Researcher: The target is a bacterial alpha/beta fold hydrolase: MIPQDDIKLNSKFFKTLKIQGNIMRVYDEGDKGQPTLLLLHGAPHSSEEFRYNVPALREAGYRIVIPDHLGLGESDRPEDVSLYTGYADYERTLAIIDTLGIDKFYVEGGDRGSIPLWMLAAFHPDRVLAMISENVSHLNGFFSAGLDQKRRS

The starting minibinder is: MTRREQELRAAALLRALRRIEEDDGPGLLIIILAQVDPDEPPPVPPEVPVEMLDVEPSEEDGYTSFIYRVR

Backbone model:
Amino acid sequence: MIPQDDIKLNSKFFKTLKIQGNIMRVYDEGDKGQPTLLLLHGAPHSSEEFRYNVPALREAGYRIVIPDHLGLGESDRPEDVSLYTGYADYERTLAIIDTLGIDKFYVEGGDRGSIPLWMLAAFHPDRVLAMISENVSHLNGFFSAGLDQKRRS
Amino acid sequence: MTRREQELRAAALLRALRRIEEDDGPGLLIIILAQVDPDEPPPVPPEVPVEMLDVEPSEEDGYTSFIYRVR
């Protein structure tokens, strides 16, 4: 007998949010009193990239928040290419956590998720409790560029 | 990535979070999780001023945590 236990994220914990004119699907499992861990998936994946992580993290007591990035998973896929920059990903991610009422959070990411990860840490050090960057040593220059551009608003 | 590889990644992430929870120093903690490859250079920290606090390898998950504090 071959086990059939490929884990999927439980669909009841997905929220549908309208963010800057786009529908975003966001996994949100846990209680308000638990520390929030924001997980930022890479391309071409979705929030399901973390499906094997979530059970252990929930057992450890974290509220888990995983947006499907624009154009991926069950989020909208508009054709306007200007919506797919790293800065746009960062702005939507920030808008998502604000919409969910989250003030302070831990954040982890890799690949496409690395850009909003590093920008959140650089621009909101009072809200990012700590950050974990996965396999992204060659993007160190991006972090410095983000800091140089934060005054642009 | 196989299921086993994803489970090891999950273990490494949890280990990093426990390390963060144990830290009580001021300032932002940055952890870079990387699989050590003898043919590749180690990760380079951000260009912002940081202090390297530790390098914590793990045989159990195969990831190394490179731990920095933003000054």

Everything said here about structures and binding comes from computational prediction, not measurement.

Is the binder mutant with E21T and P45Y affinity-enhancing, affinity-reducing or neutral?

Modeller: It is predicted to be neutral, so the starting design remains the incumbent, our best so far. Thr21 loses the hydrogen bond Glu21 makes to target Tyr62, and Tyr45 loses the loop's backbone hydrogen bond to target Asn140. Neither bond seems essential.

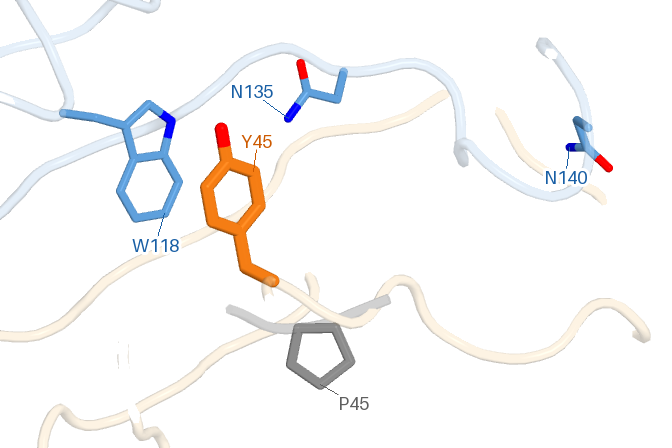
P45Y, with the old side chain in gray, the new one in orange, and target Trp118, Asn135 and Asn140 in blue. Throughout, dashed lines are the polar contacts of just the one model drawn; the text counts only contacts that most of the models share.

Researcher: Do R9L, L29I, I32Q and V48L make a better binder?

Modeller: No, a far worse one in the predictions, with no reliable placement on the target. In the incumbent, Arg9 forms salt bridges with target Glu49 and Glu134, which leucine cannot do. That is a plausible cause, though the other swaps may contribute.

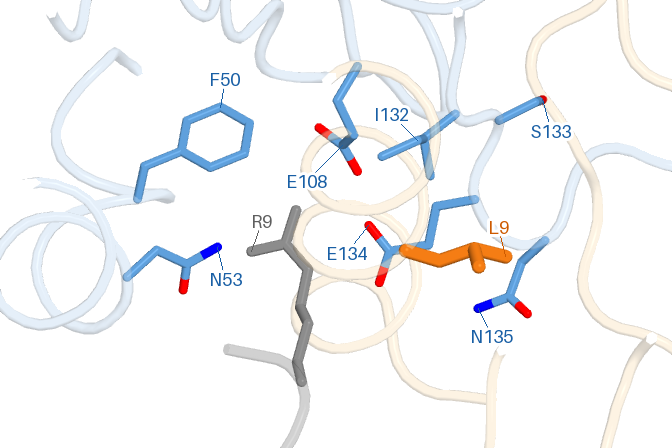
R9L laid onto the incumbent's pose, near target Phe50, Glu108 and Glu134.

Researcher: Do A16F, E21R, I31V and Y63E make the binder stickier?

Modeller: No, it is modelled as less sticky. Binder Ala16 rests against target Ile132, whereas Phe16 finds no stable contact. The binder shifts, and its Leu17 and Ile20 also leave Ile132, although Arg21 and Val31 preserve the hydrogen bonds at their positions. The ring may be too bulky for this helix face.

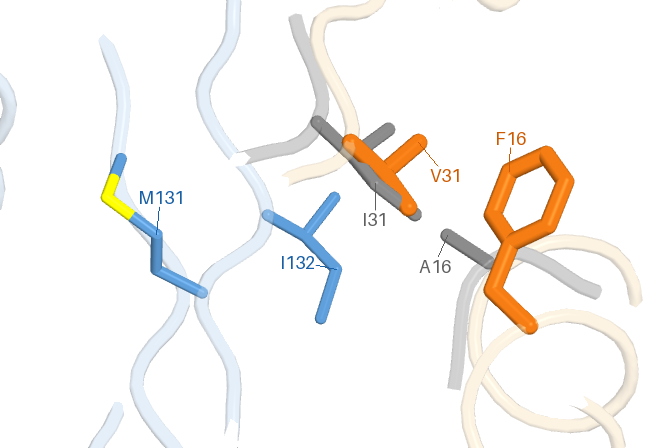
I31V and A16F beside target Met131 and Ile132.

Researcher: How would you classify R3E, R9Q, L13I and L28P together?

Modeller: Neutral for predicted affinity. Binder Gln9 replaces the salt bridges with hydrogen bonds to target Asn53 and Glu134. Ile13 and Pro28 touch less than the leucines they replace, but the binder shifts and brings its Ile32 and Val44 against target Trp118, perhaps offsetting the losses.

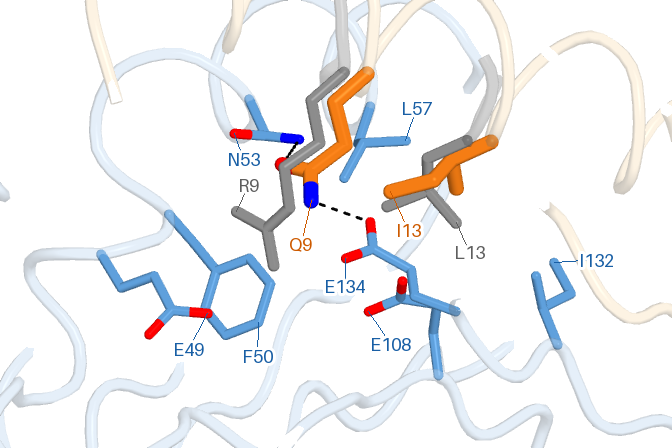
R9Q and L13I near target Glu49, Asn53, Glu108 and Glu134.

Researcher: Does P45K alone make a better binder?

Modeller: No, its computed binding is about the same. Lys45 gives up the backbone hydrogen bond to target Asn140, while binder Gln6 gains one to the backbone of target Tyr52. Again, the Asn140 bond looks dispensable.

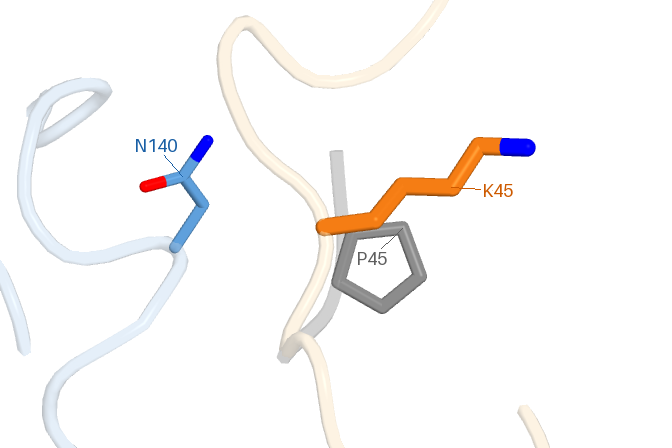
P45K beside target Asn140.

Researcher: Is the binder stickier with Q6R and L28P?

Modeller: Yes, it is predicted to be stickier, and this mutant becomes the incumbent. Arg6 still lies against target Tyr52, despite the like charge of target Arg51 nearby. Pro28 largely gives up the leucine's packing against target Ala121, Val128 and Ala130. The binder shifts, bringing its Ile32 and Val44 onto target Trp118 and its Pro45 onto target Leu139. This hydrophobic packing may help, but it also appears in the neutral mutant containing L28P, so it cannot be the whole explanation.

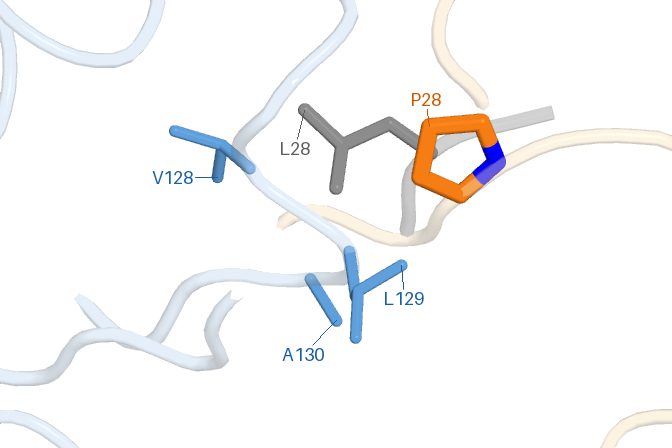
L28P near target Val128, Leu129 and Ala130, with the old binder laid onto the new pose.

Researcher: Do I31K and Y63I enhance affinity, reduce it or leave it alone?

Modeller: They sharply reduce predicted affinity. Lys31 keeps the strand's backbone hydrogen bonds to target Met131 and Ser133, but it puts a charge beside a hydrophobic surface, where shedding water is probably costly. Ile63 also loses the hydrogen bond that the incumbent's Tyr63 makes to target Glu134. Either could matter.

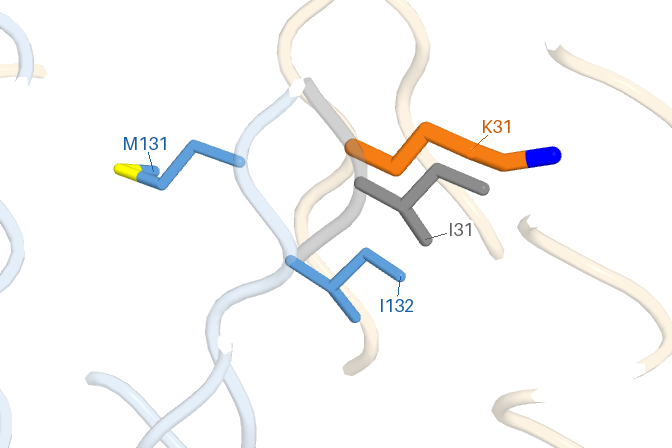
I31K beside target Met131 and Ile132.

Researcher: Do A16Q and L33F improve the binder?

Modeller: No, it is computed to be worse. Gln16 still touches target Ile132, and Phe33 keeps the strand's backbone bonds while adding packing against target Ser133 and Glu134. The contacts do not explain the decline.

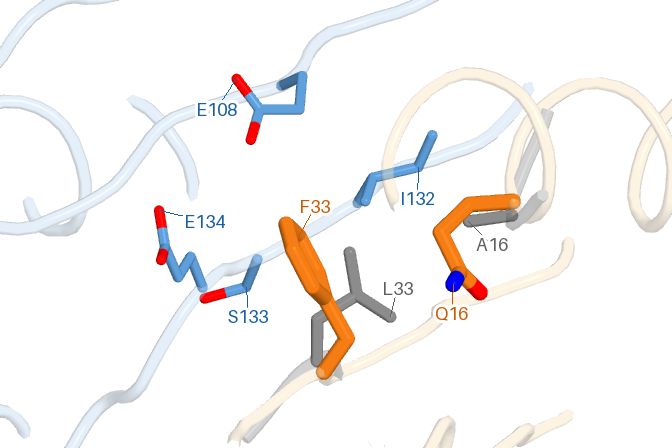
L33F and A16Q near target Ile132, Ser133 and Glu134.

Researcher: Does A34W make it stickier?

Modeller: No, less sticky, according to the prediction. Ala34, on the binder's first strand, only grazes target Asn135. Tryptophan lies against both Asn135 and Val136, and binder Gln35 gains hydrogen bonds to Asn135. The reason for the loss is unclear, but added contact evidently does not guarantee improvement.

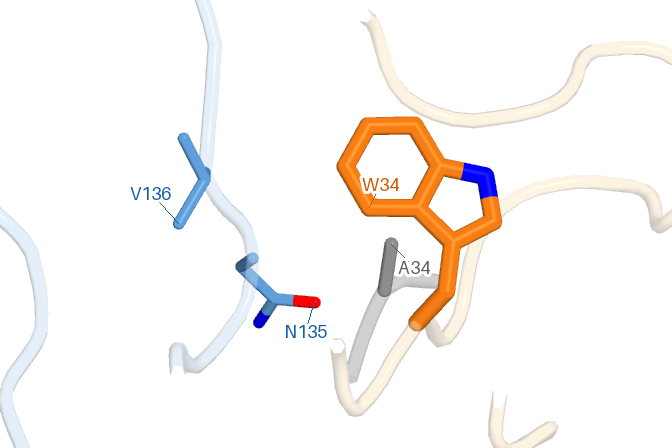
A34W beside target Asn135 and Val136.

Researcher: Where does the mutant with L13N, L33M, P45K and E47P fall on affinity?

Modeller: It is modelled as strongly affinity-reducing. Asn13 hydrogen-bonds to target Glu108 but loses the leucine's contact with target Ile132, while Met33 preserves the strand pairing. The incumbent's Pro45 nestles against target Trp118, Leu139 and Phe143. Lys45 abandons that patch, and binder Val44 and Val48 leave Trp118, though Pro47 reaches it. Lost hydrophobic packing is a likely cause, but P45K alone is neutral in the starting design, so I cannot single it out.

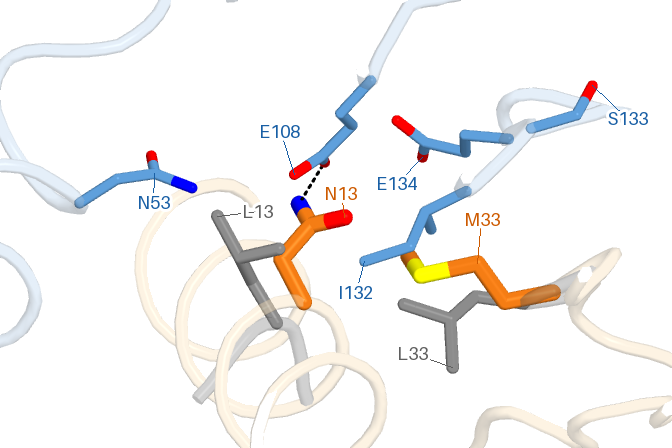
L33M and L13N near target Glu108, Ile132 and Glu134.

Researcher: Do E21V and L33N make a better binder?

Modeller: No, it is predicted to be no different. Val21 cannot hydrogen-bond to target Tyr62, and Asn33 loses the packing against target Ile132 while keeping the backbone bonds to target Ser133 and Asn135. At binder position 33, a hydrophobic side chain seems optional.

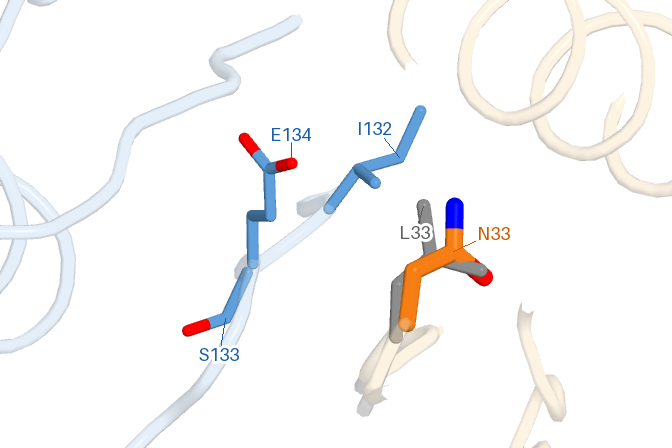
L33N beside target Ile132, Ser133 and Glu134.

Researcher: Do A10L, L13I, I32Q and V70R make it stickier?

Modeller: Yes, it is computed to be stickier, and it becomes the incumbent. Where Ala10 only brushes target Asn53, Leu10 rests against Asn53 and Ala56. Where Val70 has no lasting contact, Arg70 reaches from the third strand to hydrogen-bond with the backbone of target Ala121 and Ala122. Meanwhile, Ile13 loses target Ile132, and Gln32 loosens the contact with target Trp118. The longer reach at positions 10 and 70 plausibly outweighs those losses, though neither swap is tested alone.

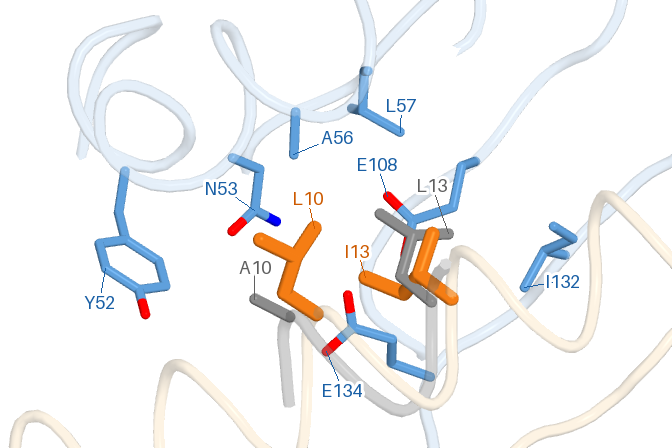
L13I and A10L near target Asn53, Ala56, Glu108 and Ile132.

Researcher: How do L17K and L29A affect affinity?

Modeller: They are expected to reduce it greatly. Binder Leu17 lies against target Tyr62 and Ile132, and lysine retains only Tyr62. Ala29 keeps its backbone bond to target Met131. A charge on the helix's hydrophobic face is the likelier problem, although alanine may also make the strand less stable.

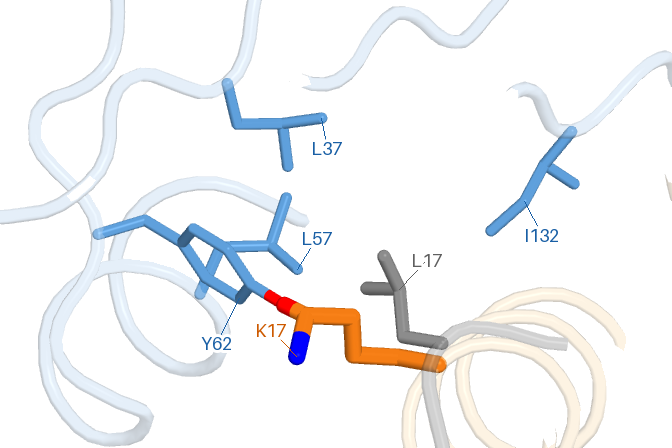
L17K among target Leu37, Leu57, Tyr62 and Ile132.

Researcher: Is the binder better with R6E, E21D, I30V and L33I?

Modeller: No, modelled binding is much the same. Glu6 loses the incumbent's salt bridge to target Asp5 but stays against target Tyr52, and the shorter Asp21 no longer reaches target Tyr62. Val30 and Ile33 preserve the strand's hydrophobic contacts, as conservative swaps often do.

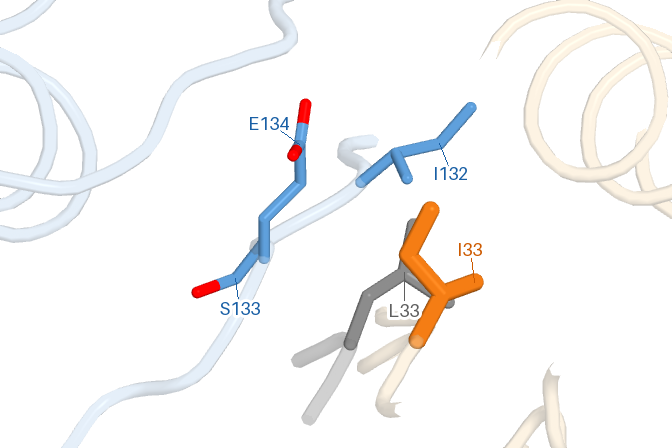
L33I beside target Ile132, Ser133 and Glu134.

Researcher: Does R3E on its own make it stickier?

Modeller: Yes, stickier in the predictions, so it joins the incumbent. Arg3 only skims the target's first residues, and Glu3 has no stable partner, so local contacts do not explain the gain. Farther away, binder Pro42 settles against target Asn135, and binder Pro43 against target Asn140 and Ser144. The effect may be indirect.

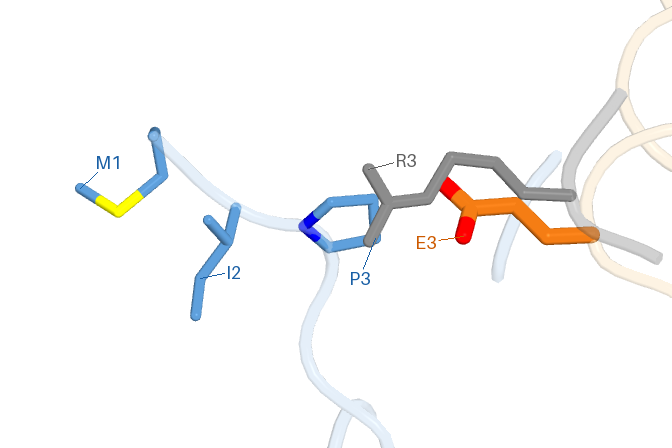
R3E near target Met1, Ile2 and Pro3.

Researcher: Is the pair I13A and I30W enhancing, reducing or neutral?

Modeller: Strongly reducing for computed affinity. Ala13 scarcely reaches target Glu108, which the isoleucine presses against. Trp30 still contacts target Trp118 and Met131, but the binder shifts and loses packing at target Asn135 and Asn140. Too little bulk on the helix, too much on the strand, or both could be responsible.

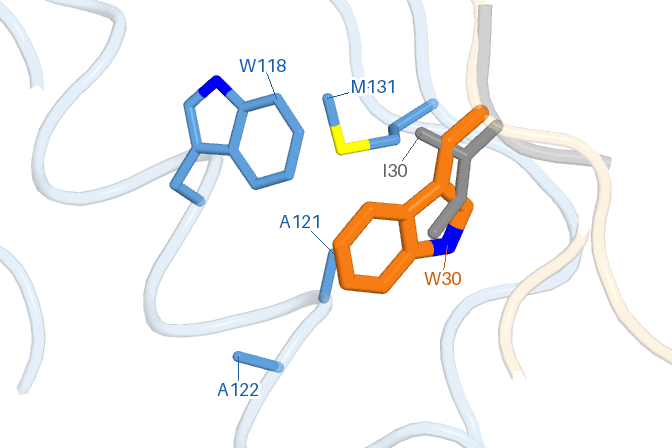
I30W among target Trp118, Ala121, Ala122 and Met131.

Researcher: Do P28S and V44H make a better binder?

Modeller: No, a worse one, as modelled. Ser28 gains contact with target Leu129, but His44 loses the valine's packing against target Trp118. Binder Gln32 also leaves that ring, while binder Pro46 and Glu47 move onto it. The more polar histidine may suit this patch less well, or losing proline may loosen the loop at position 28.

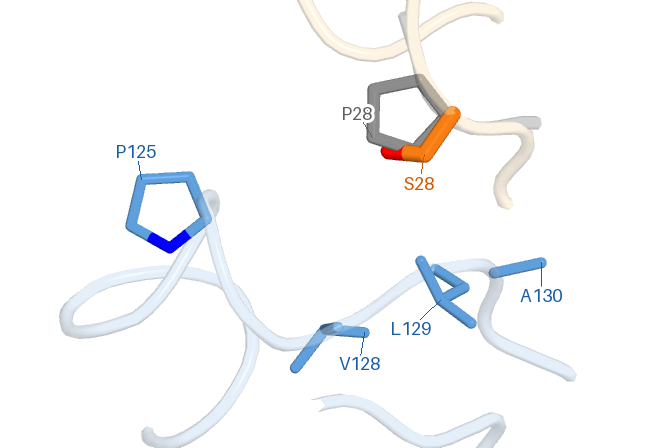
P28S near target Pro125, Val128, Leu129 and Ala130.

Researcher: Which design is best overall?

Modeller: The incumbent carrying R3E, Q6R, A10L, L13I, L28P, I32Q and V70R. It is predicted to bind far better than the start, with a confidently modelled interface. Its sequence is: MTERERELRLAAILRALRRIEEDDGPGPLIIQLAQVDPDEPPPVPPEVPVEMLDVEPSEEDGYTSFIYRRR

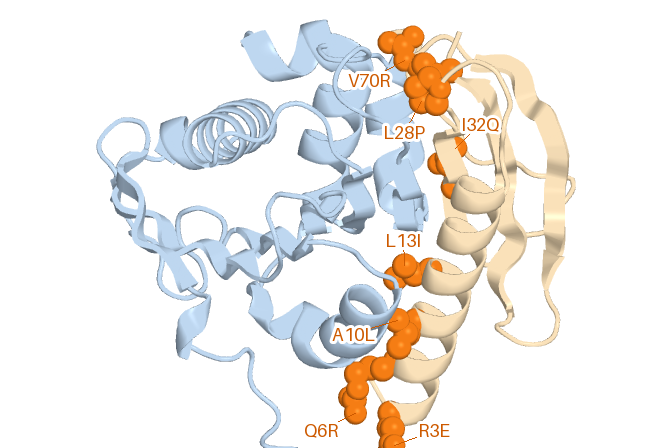
The final complex, with the target in pale blue, the binder in pale orange and the side chains that differ from the start as orange spheres.

Researcher: What does this target want from a binder?

Modeller: The predictions favor a strand, a helix and a loop working together. Binder residues 29, 31 and 33 pair through their backbones with target Met131, Ser133 and Asn135, while a medium hydrophobic side chain at binder position 30 meets target Trp118.

On the helix, they favor a polar residue at position 9, such as arginine facing target Glu49 and Glu134, and aliphatic side chains at 10 and 13. The binder's small Ala16 and hydrophobic Leu17 and Ile20 cover target Ile132. In the loop, binder Val44, Pro45 and Val48 gather around target Trp118, and nearby Arg70 on the binder reaches the target backbone. Glutamate is favored over arginine at binder position 3, while position 21 tolerates variety.

They disfavor tryptophan at binder position 34. With less certainty, because these swaps come in groups, they also argue against lysine at 17 or 31, large rings at 16, 30 or 33, leucine at 9, alanine or asparagine at 13, and histidine at 44.